Mutating a minibinder against peptide deformylase

The target was peptide deformylase from Bacillota, an enzyme that removes the formyl group from newly made proteins.

Target sequence: MAIRNLRIEGDPILRKTSRVVEELNENIINLIEDMKETMYLNEGVGLAAPQVGVLKRVVVVDVGDVDEDDEQLGKGEDIPDGAIVLINPEIIKQDGEQVGLEGCLSVPQRSGEVKRPSHIIVKAKNENFEDVEFEARNFFARAICHEIDHLNGILYIDKLENTQE

Starting binder, 83 residues: GDEEDEEEIEAFMELVNEFLEEDEKDIKAVEAKVFEGDDGVVIVLSVDSSDGIQSFEKFAPSEEEAKRVISEIFKKLFGLRFI

Structure prediction before any mutation:
Amino acid sequence: MAIRNLRIEGDPILRKTSRVVEELNENIINLIEDMKETMYLNEGVGLAAPQVGVLKRVVVVDVGDVDEDDEQLGKGEDIPDGAIVLINPEIIKQDGEQVGLEGCLSVPQRSGEVKRPSHIIVKAKNENFEDVEFEARNFFARAICHEIDHLNGILYIDKLENTQE
Amino acid sequence: GDEEDEEEIEAFMELVNEFLEEDEKDIKAVEAKVFEGDDGVVIVLSVDSSDGIQSFEKFAPSEEEAKRVISEIFKKLFGLRFI
């Protein structure tokens, strides 16, 4: 495992579309391990591969463990504890809306309100390259939407609820 | 930083928090800028809320210290999680 350098706003790689992962190989396994380490070292709760300079459709998310008293977390009991790895993630259904502050490791020292769906259904490959499909709500939904945007070269600052730039 | 830096950070956050909580303001955006000063840097924290933009300043002895202060403020005062 190794810490990778975060790419910061202004770096053209953050505006490129990431490529589909066709197979789970040693490079992808090492990328995933490095992304988890990099995310945790920087105290983030999500990271997408382009943020570490790799144009592959891989994201990691760890919004915290399931808590019955935290409805705003939006993570169901069927979702494993710890970091969730999503390869080739796709939102196949979305509804509802929420507005909340977002921040990004690639856009340091800033935050702003972004509108997101409040409920999504996600289809992806997991860390073992097995098909998964699950629901996410509230903050968990926000985090996943944010990471998928990175795979398409989109930063949250493109979606500010009230553009003040 | 040492224990003195932590106390100064907490005092600054209490000042900002007291001002913002006075009217239950909706926070729309937060931005921190760092400017060179004589013996360090000055953090300018800009908070865009329902009452408009408010600015707060804090000295830090270095850019590295300023980054840590800014991160702590975003996390603890605004509940910001980096996604």
């Amino acid at each position: 495992m190794a810490i990778r350098n975060l790419r910061i706003e202004g770096d053209p790689i953050l505006r490129k579309t990431s490529r589909v992962v066709e197979e789970l190989n040693e490079n992808i396994i090492n990328l995933i391990e490095d992304m988890k380490e990099t995310m945790y070292l920087n105290e983030g709760v999500g990271l997408a591969a382009p943020q570490v300079g790799v144009l592959k459709r891989v994201v990691v998310v760890d919004v915290g463990d399931v808590d019955e008293d935290d409805e705003q977390l939006g993570k169901g009991e069927d979702i494993p504890d710890g970091a969730i790895v999503l390869i080739n993630p796709e939102i196949i259904k979305q509804d509802g809306e929420q507005v909340g502050l977002e921040g990004c490791l690639s856009v340091p020292q800033r935050s702003g309100e972004v509108k997101r769906p409040s409920h999504i259904i996600v289809k992806a490959k997991n860390e073992n390259f097995e098909d998964v499909e699950f629901e996410a709500r509230n903050f968990f939904a926000r985090a996943i939407c944010h990471e998928i945007d990175h795979l398409n070269g989109i930063l949250y600052i493109d979606k500010l609820e009230n553009t003040q730039e | 930083g040492d224990e003195e830096d932590e106390e100064e950070i907490e005092a600054f956050m209490e000042l900002v928090n007291e001002f913002l909580e006075e009217d239950e303001k909706d926070i729309k955006a937060v931005e921190a800028k760092v400017f060179e000063g004589d013996d360090g840097v000055v953090i300018v924290l800009s908070v865009d809320s329902s009452d408009g933009i408010q600015s707060f300043e804090k000295f830090a002895p270095s850019e590295e210290e300023a980054k840590r202060v800014i991160s702590e403020i975003f996390k603890k005062l605004f509940g910001l999680r980096f996604i």

The target's site comprised an exposed strand edge, from Gln109 to Glu113, and a pocket lined by Val45, Gly103, Phe139, Ala143 and His146. The binder paired its first strand with that edge, rested its second helix alongside, and tucked its C-terminal tail into the pocket. All structures and effects on binding are a prediction model's presumably reasonable guesses, not measurements.

The first variant changed binder alanine 29 to glutamate and serine 71 to lysine, for a predicted gain. Ala29 had only grazed the target, whereas Glu29 formed a salt bridge with target Arg110 and packed against Gly112. Lys71 brushed target Asn42 and Glu43. The new charge pair was a plausible cause, though neither mutation was tested alone. This became the current lead.

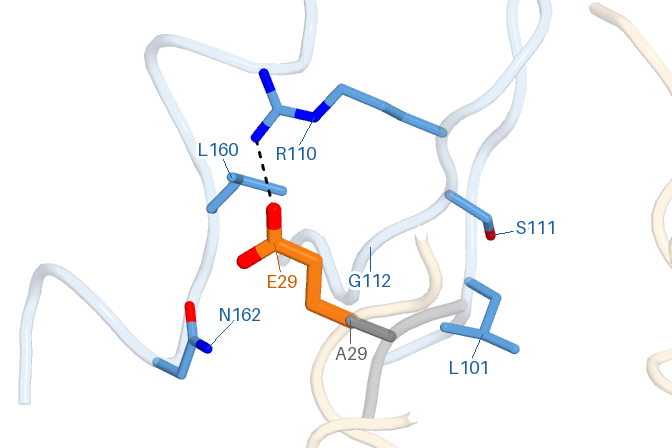
Alanine 29 to glutamate near target Arg110 and Gly112, with the old side chain gray, the new one orange and target residues blue. In every panel, a dashed line is a polar contact in that particular model; the discussion ignores those that don't recur across predictions.

Mutating glutamate 29 to aspartate and arginine 81 to glutamate gave a large predicted loss. The shorter Asp29 kept the salt bridge but left target Gly112. Glu81 still lay against target Val45 and Phe139, but lacked arginine's hydrogen bond to the Val63 backbone, probably because a carboxylate cannot donate to a carbonyl.

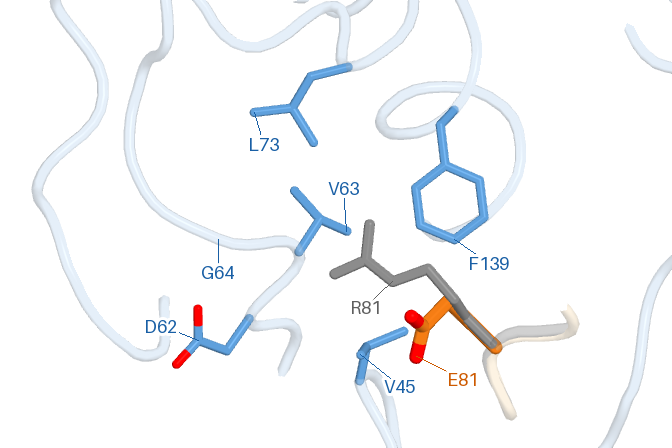
Arginine 81 to glutamate, with target Val45, Val63 and Phe139.

With valine 30 changed to isoleucine, predicted affinity increased. The backbone hydrogen bond to target Ser111 remained, and the longer side chain now packed against that residue too. One extra carbon apparently improved the fit while preserving the β-branching that suits a strand. Ile30 joined the current lead.

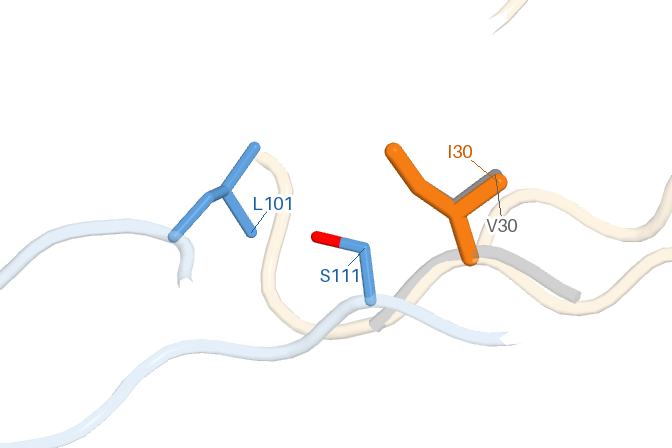
Valine 30 to isoleucine beside target Leu101 and Ser111.

A variant combining isoleucine 30 to tyrosine, glutamate 31 to leucine and arginine 81 to isoleucine came out far behind in the prediction. The model could not place it reliably. The original residues had touched target Ser111, Arg110 and the pocket rim, respectively, so strand and tail may both have been disturbed.

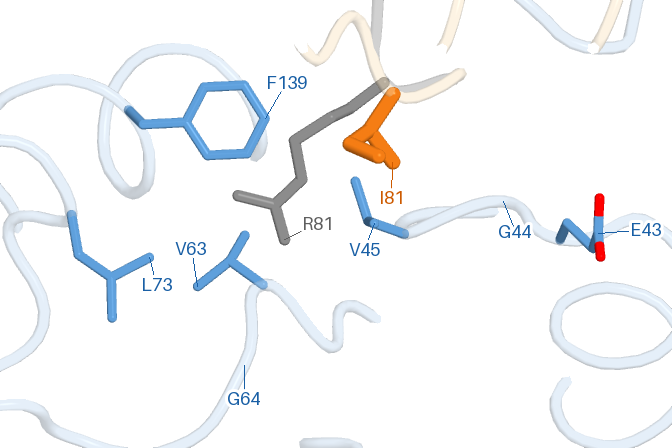
Arginine 81 to isoleucine, with target Val45, Val63 and Phe139.

Alanine 32 to methionine with lysine 33 to serine was expected to give a much weaker binder. Ala32 had hydrogen-bonded to target Gln109 through its backbone, and Lys33 had scarcely reached that residue. No dependable complex emerged, and these contacts do not explain why.

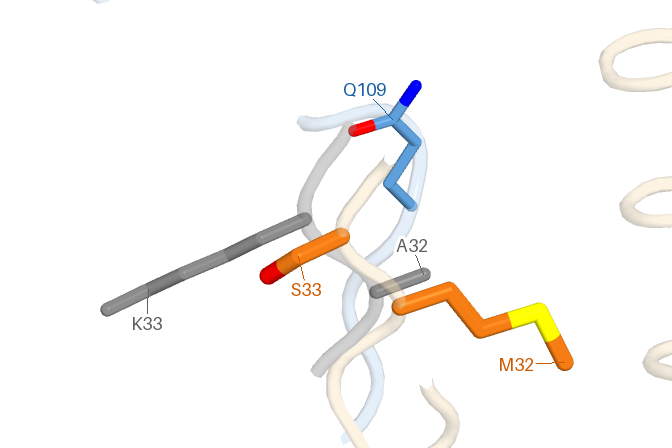
Alanine 32 to methionine and lysine 33 to serine near target Gln109.

The variant with aspartate 26 to arginine, leucine 80 to valine and isoleucine 83 to leucine was predicted to bind more tightly. Asp26 had made no lasting contact, but Arg26 formed a salt bridge with target Glu113. Val80 kept only target Ser111 among its neighbors. Leu83 left Val45 yet stayed against Phe139, Ala143 and His146, with its backbone bonded to Gly103. The salt bridge may have outweighed the reduced packing, and all three mutations entered the current lead.

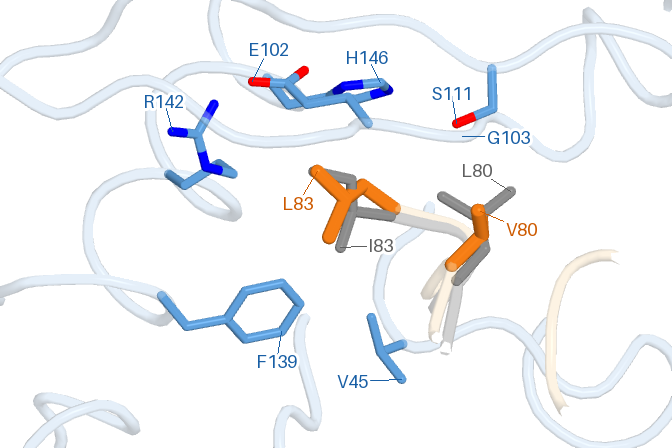
Isoleucine 83 to leucine and leucine 80 to valine, with target Ser111, Phe139 and His146.

Changing glutamate 31 to aspartate, isoleucine 70 to glycine, lysine 71 to threonine and leucine 83 to histidine sharply decreased predicted affinity. Asp31 loosened its contact with target Arg110, Gly70 lost Gln109, and Thr71 lacked lysine's hydrogen bond to the Asn42 backbone. His83 gained hydrogen bonds, including one to target Glu147, but left Phe139 and Arg142. Glycine may also have destabilized the helix.

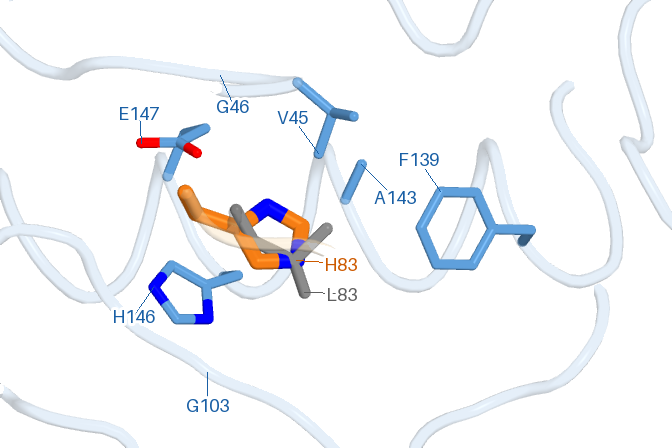
Leucine 83 to histidine among target Phe139, His146 and Glu147.

A large predicted loss followed lysine 28 to glutamine, glutamate 31 to serine, valine 34 to isoleucine and valine 80 to alanine. The replaced residues had met target Glu113 and Asn162, Arg110, Gln109 (faintly) and Ser111, respectively. Trimming several side chains may have thinned the packing, but the new arrangement was too uncertain to tell.

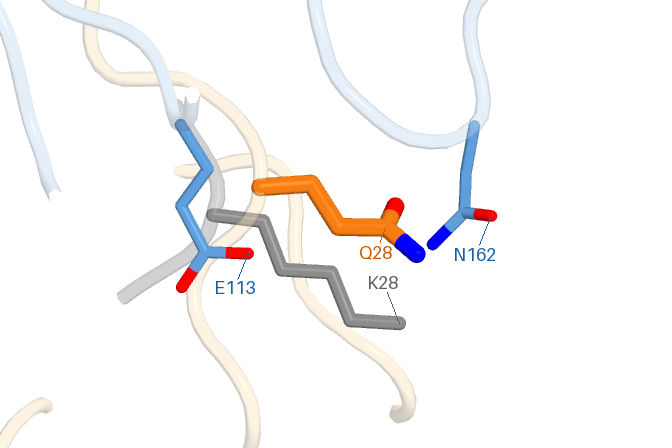
Lysine 28 to glutamine beside target Glu113 and Asn162.

Arginine 26 to lysine, isoleucine 30 to arginine and valine 80 to proline produced a variant predicted to bind far more weakly. It had no convincing placement. Lysine could in principle still pair with target Glu113, so a charge in Ile30's packing position by Ser111, or a proline constraining the tail, seemed likelier causes.

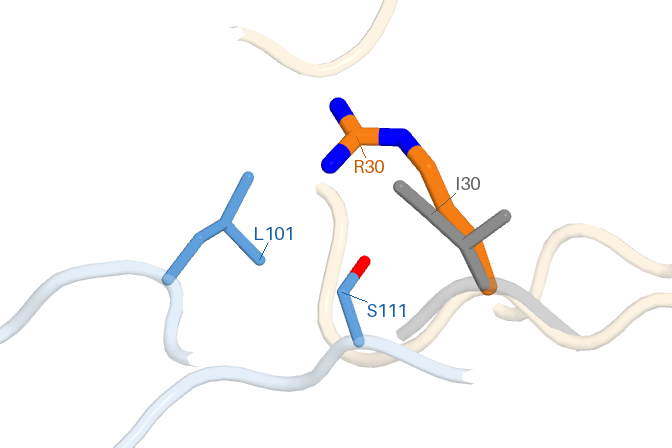
Isoleucine 30 to arginine near target Leu101 and Ser111.

Phenylalanine 74 to tyrosine, made alone, came out behind in the prediction. The ring stayed against target Gln109, Arg110 and Ser111, and its hydroxyl bonded to the Gln109 backbone. However, binder Ala32 lost a hydrogen bond to Gln109, Ile70 lost its packing there, and Asp48 lost its bond to target Asn162. Accommodating the hydroxyl apparently cost more than it returned.

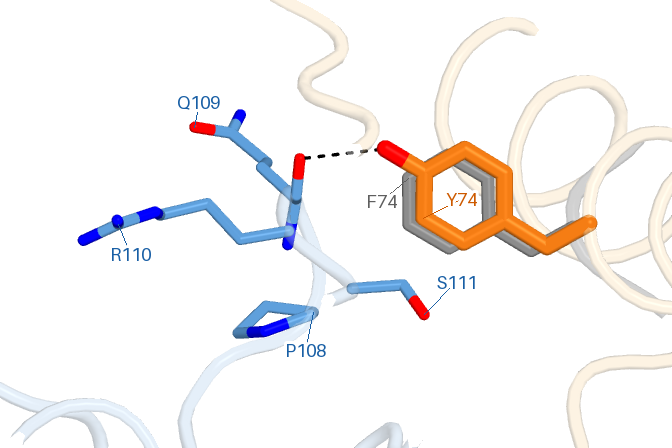
Phenylalanine 74 to tyrosine against target Gln109, Arg110 and Ser111.

Predicted affinity decreased steeply with arginine 26 to tryptophan, glutamate 29 to aspartate, lysine 71 to glutamate and lysine 75 to aspartate. Asp29 still paired with target Arg110, but the salt bridges from Arg26 to Glu113 and Lys75 to Glu43 vanished, as did Lys71's bond to Asn42. Acidic helix residues near target Glu43 probably added repulsion.

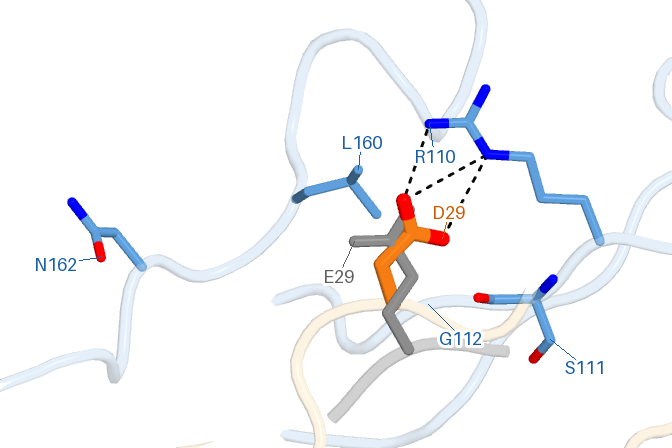
Glutamate 29 to aspartate near target Arg110, Gly112 and Asn162.

Alanine 32 to serine, lysine 71 to leucine and leucine 83 to histidine made an expected weaker binder. Ser32 preserved the backbone bonds to target Gln109, while Leu71 could not bond to Asn42. His83 again traded packing on target Phe139 and Arg142 for polar contacts. Both histidine variants also lacked Lys71, so the two effects could not be separated.

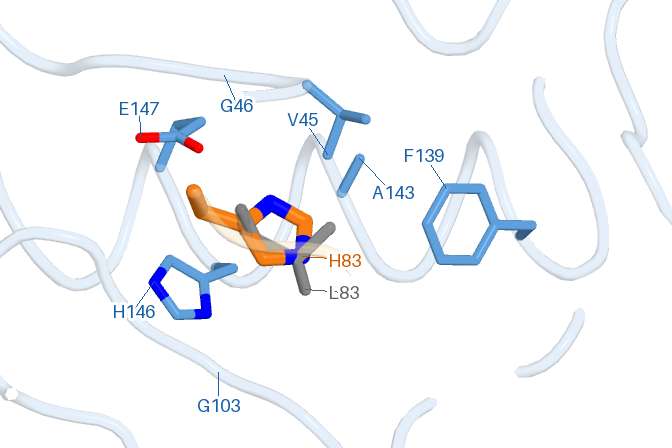
Leucine 83 to histidine, with target Val45, Phe139 and Glu147.

Glutamate 29 to aspartate, alanine 32 to phenylalanine, lysine 33 to arginine and lysine 75 to methionine left predicted affinity about unchanged, and were not adopted. Asp29 held target Arg110, Phe32 kept the backbone bonds to Gln109, and Arg33 remained peripheral. Met75 gave up the salt bridge to target Glu43. This tolerance suggested that Glu81, more than Asp29, had caused their joint predicted loss, and that bulk alone did not explain the Met32 result.

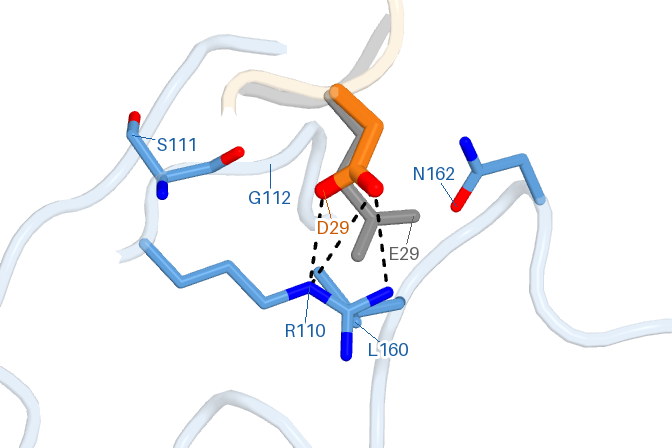
Glutamate 29 to aspartate beside target Arg110 and Gly112.

Lysine 28 to arginine came out roughly level in the prediction, and the current lead stood. Packing on target Asn162 disappeared, but the backbone bond to Glu113, which either residue can supply, persisted.

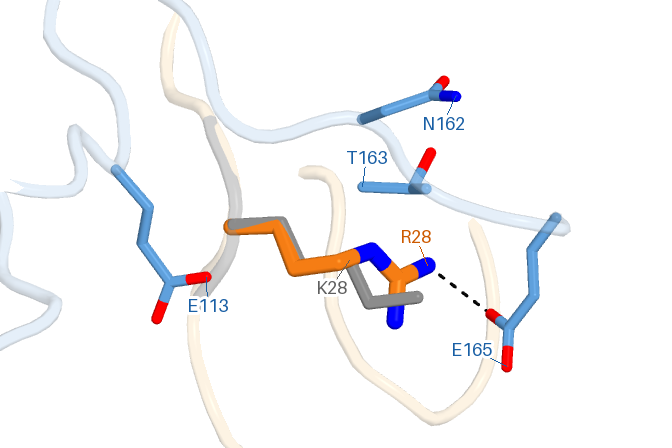
Lysine 28 to arginine near target Glu113 and Asn162.

Isoleucine 27 to arginine with leucine 83 to threonine brought a predicted loss. Arg27 only skimmed target Leu101, where isoleucine had packed. Thr83 hydrogen-bonded to target Gly103 and His146 but no longer reached Phe139 or Arg142. As with histidine, added polar bonds seemed not to repay lost hydrophobic contact.

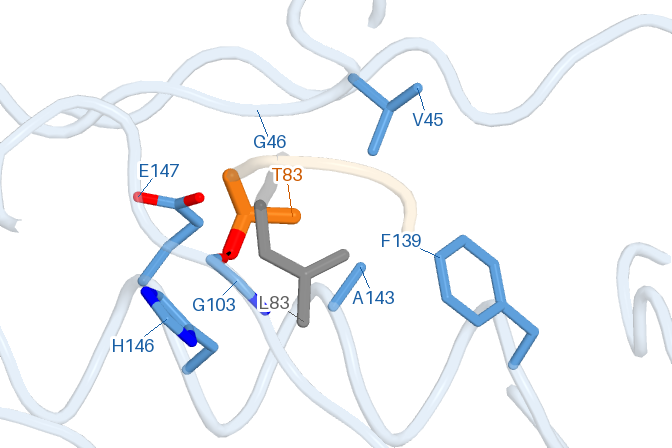
Leucine 83 to threonine among target Gly103, Phe139 and His146.

Mutating aspartate 2 to serine and alanine 32 to glycine made little predicted difference, and neither was retained. Binder position 2 stayed clear of the target, and Gly32 maintained the backbone bonds to target Gln109 without a side chain.

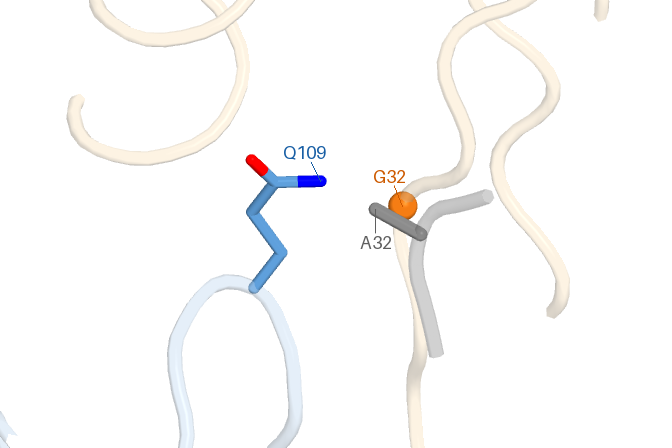
Alanine 32 to glycine beside target Gln109.

A variant carrying alanine 32 to glycine, aspartate 48 to asparagine, glutamate 65 to leucine and phenylalanine 74 to leucine was expected to be a stronger binder, and became the current lead. Gly32 kept its bonds, Asn48 lost the bond to target Asn162, and position 65 stayed off the interface. Leu74 packed on target Gln109 and Arg110 but left Ser111, while binder Ile30 shifted its packing from Ser111 to Leu101. A smaller residue at 74 may have eased the fit, though the contacts give no clear explanation.

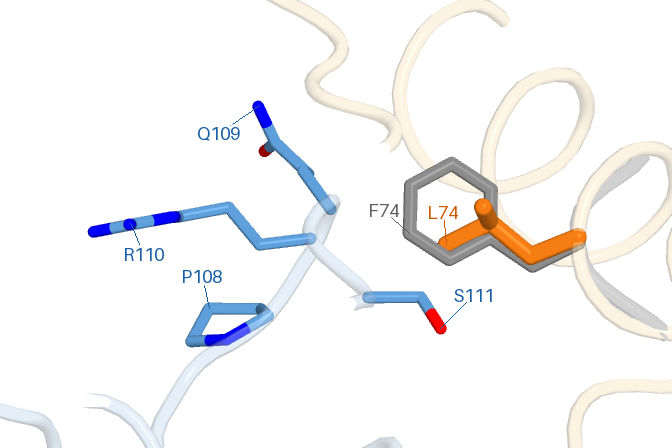
Phenylalanine 74 to leucine against target Gln109, Arg110 and Ser111.

That variant was the best overall, and was predicted to bind far more tightly than the starting design, with a confidently modelled interface.

Final binder: GDEEDEEEIEAFMELVNEFLEEDEKRIKEIEGKVFEGDDGVVIVLSVNSSDGIQSFEKFAPSEELAKRVIKEILKKLFGVRFL

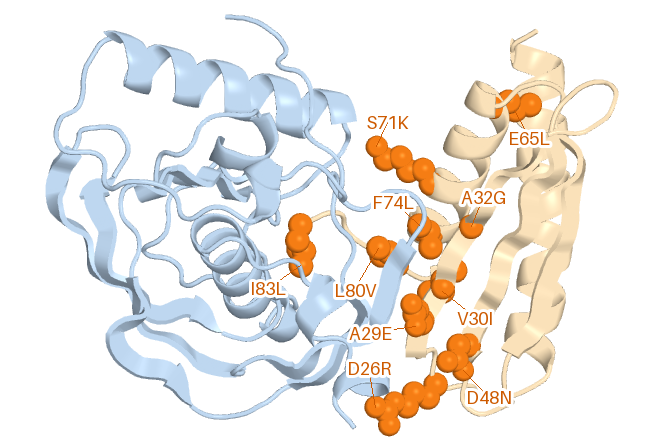
The final complex, with the target pale blue, the binder pale orange and side chains that differ from the start as orange spheres.

The predictions favor a binder strand whose backbone at positions 28, 30 and 32 pairs with target Glu113, Ser111 and Gln109. Along it, they favor arginine at 26 facing Glu113, an acidic residue at 29 facing Arg110, and isoleucines at 27 and 30 against Leu101, while position 32 accepts several sizes. On the helix, they favor lysine at 71 near target Asn42 and a nonpolar residue at 74. In the tail, they favor Arg81 bonding to the target's Val63 backbone, the never-varied Phe82 against Gly103 to Leu105, and an aliphatic residue at 83 reaching Phe139. They argue against tyrosine at 74 and, on the weaker evidence of combined mutations, against tyrosine or arginine at 30, added acidic residues near target Glu43, replacing Arg81, and polar side chains at 83.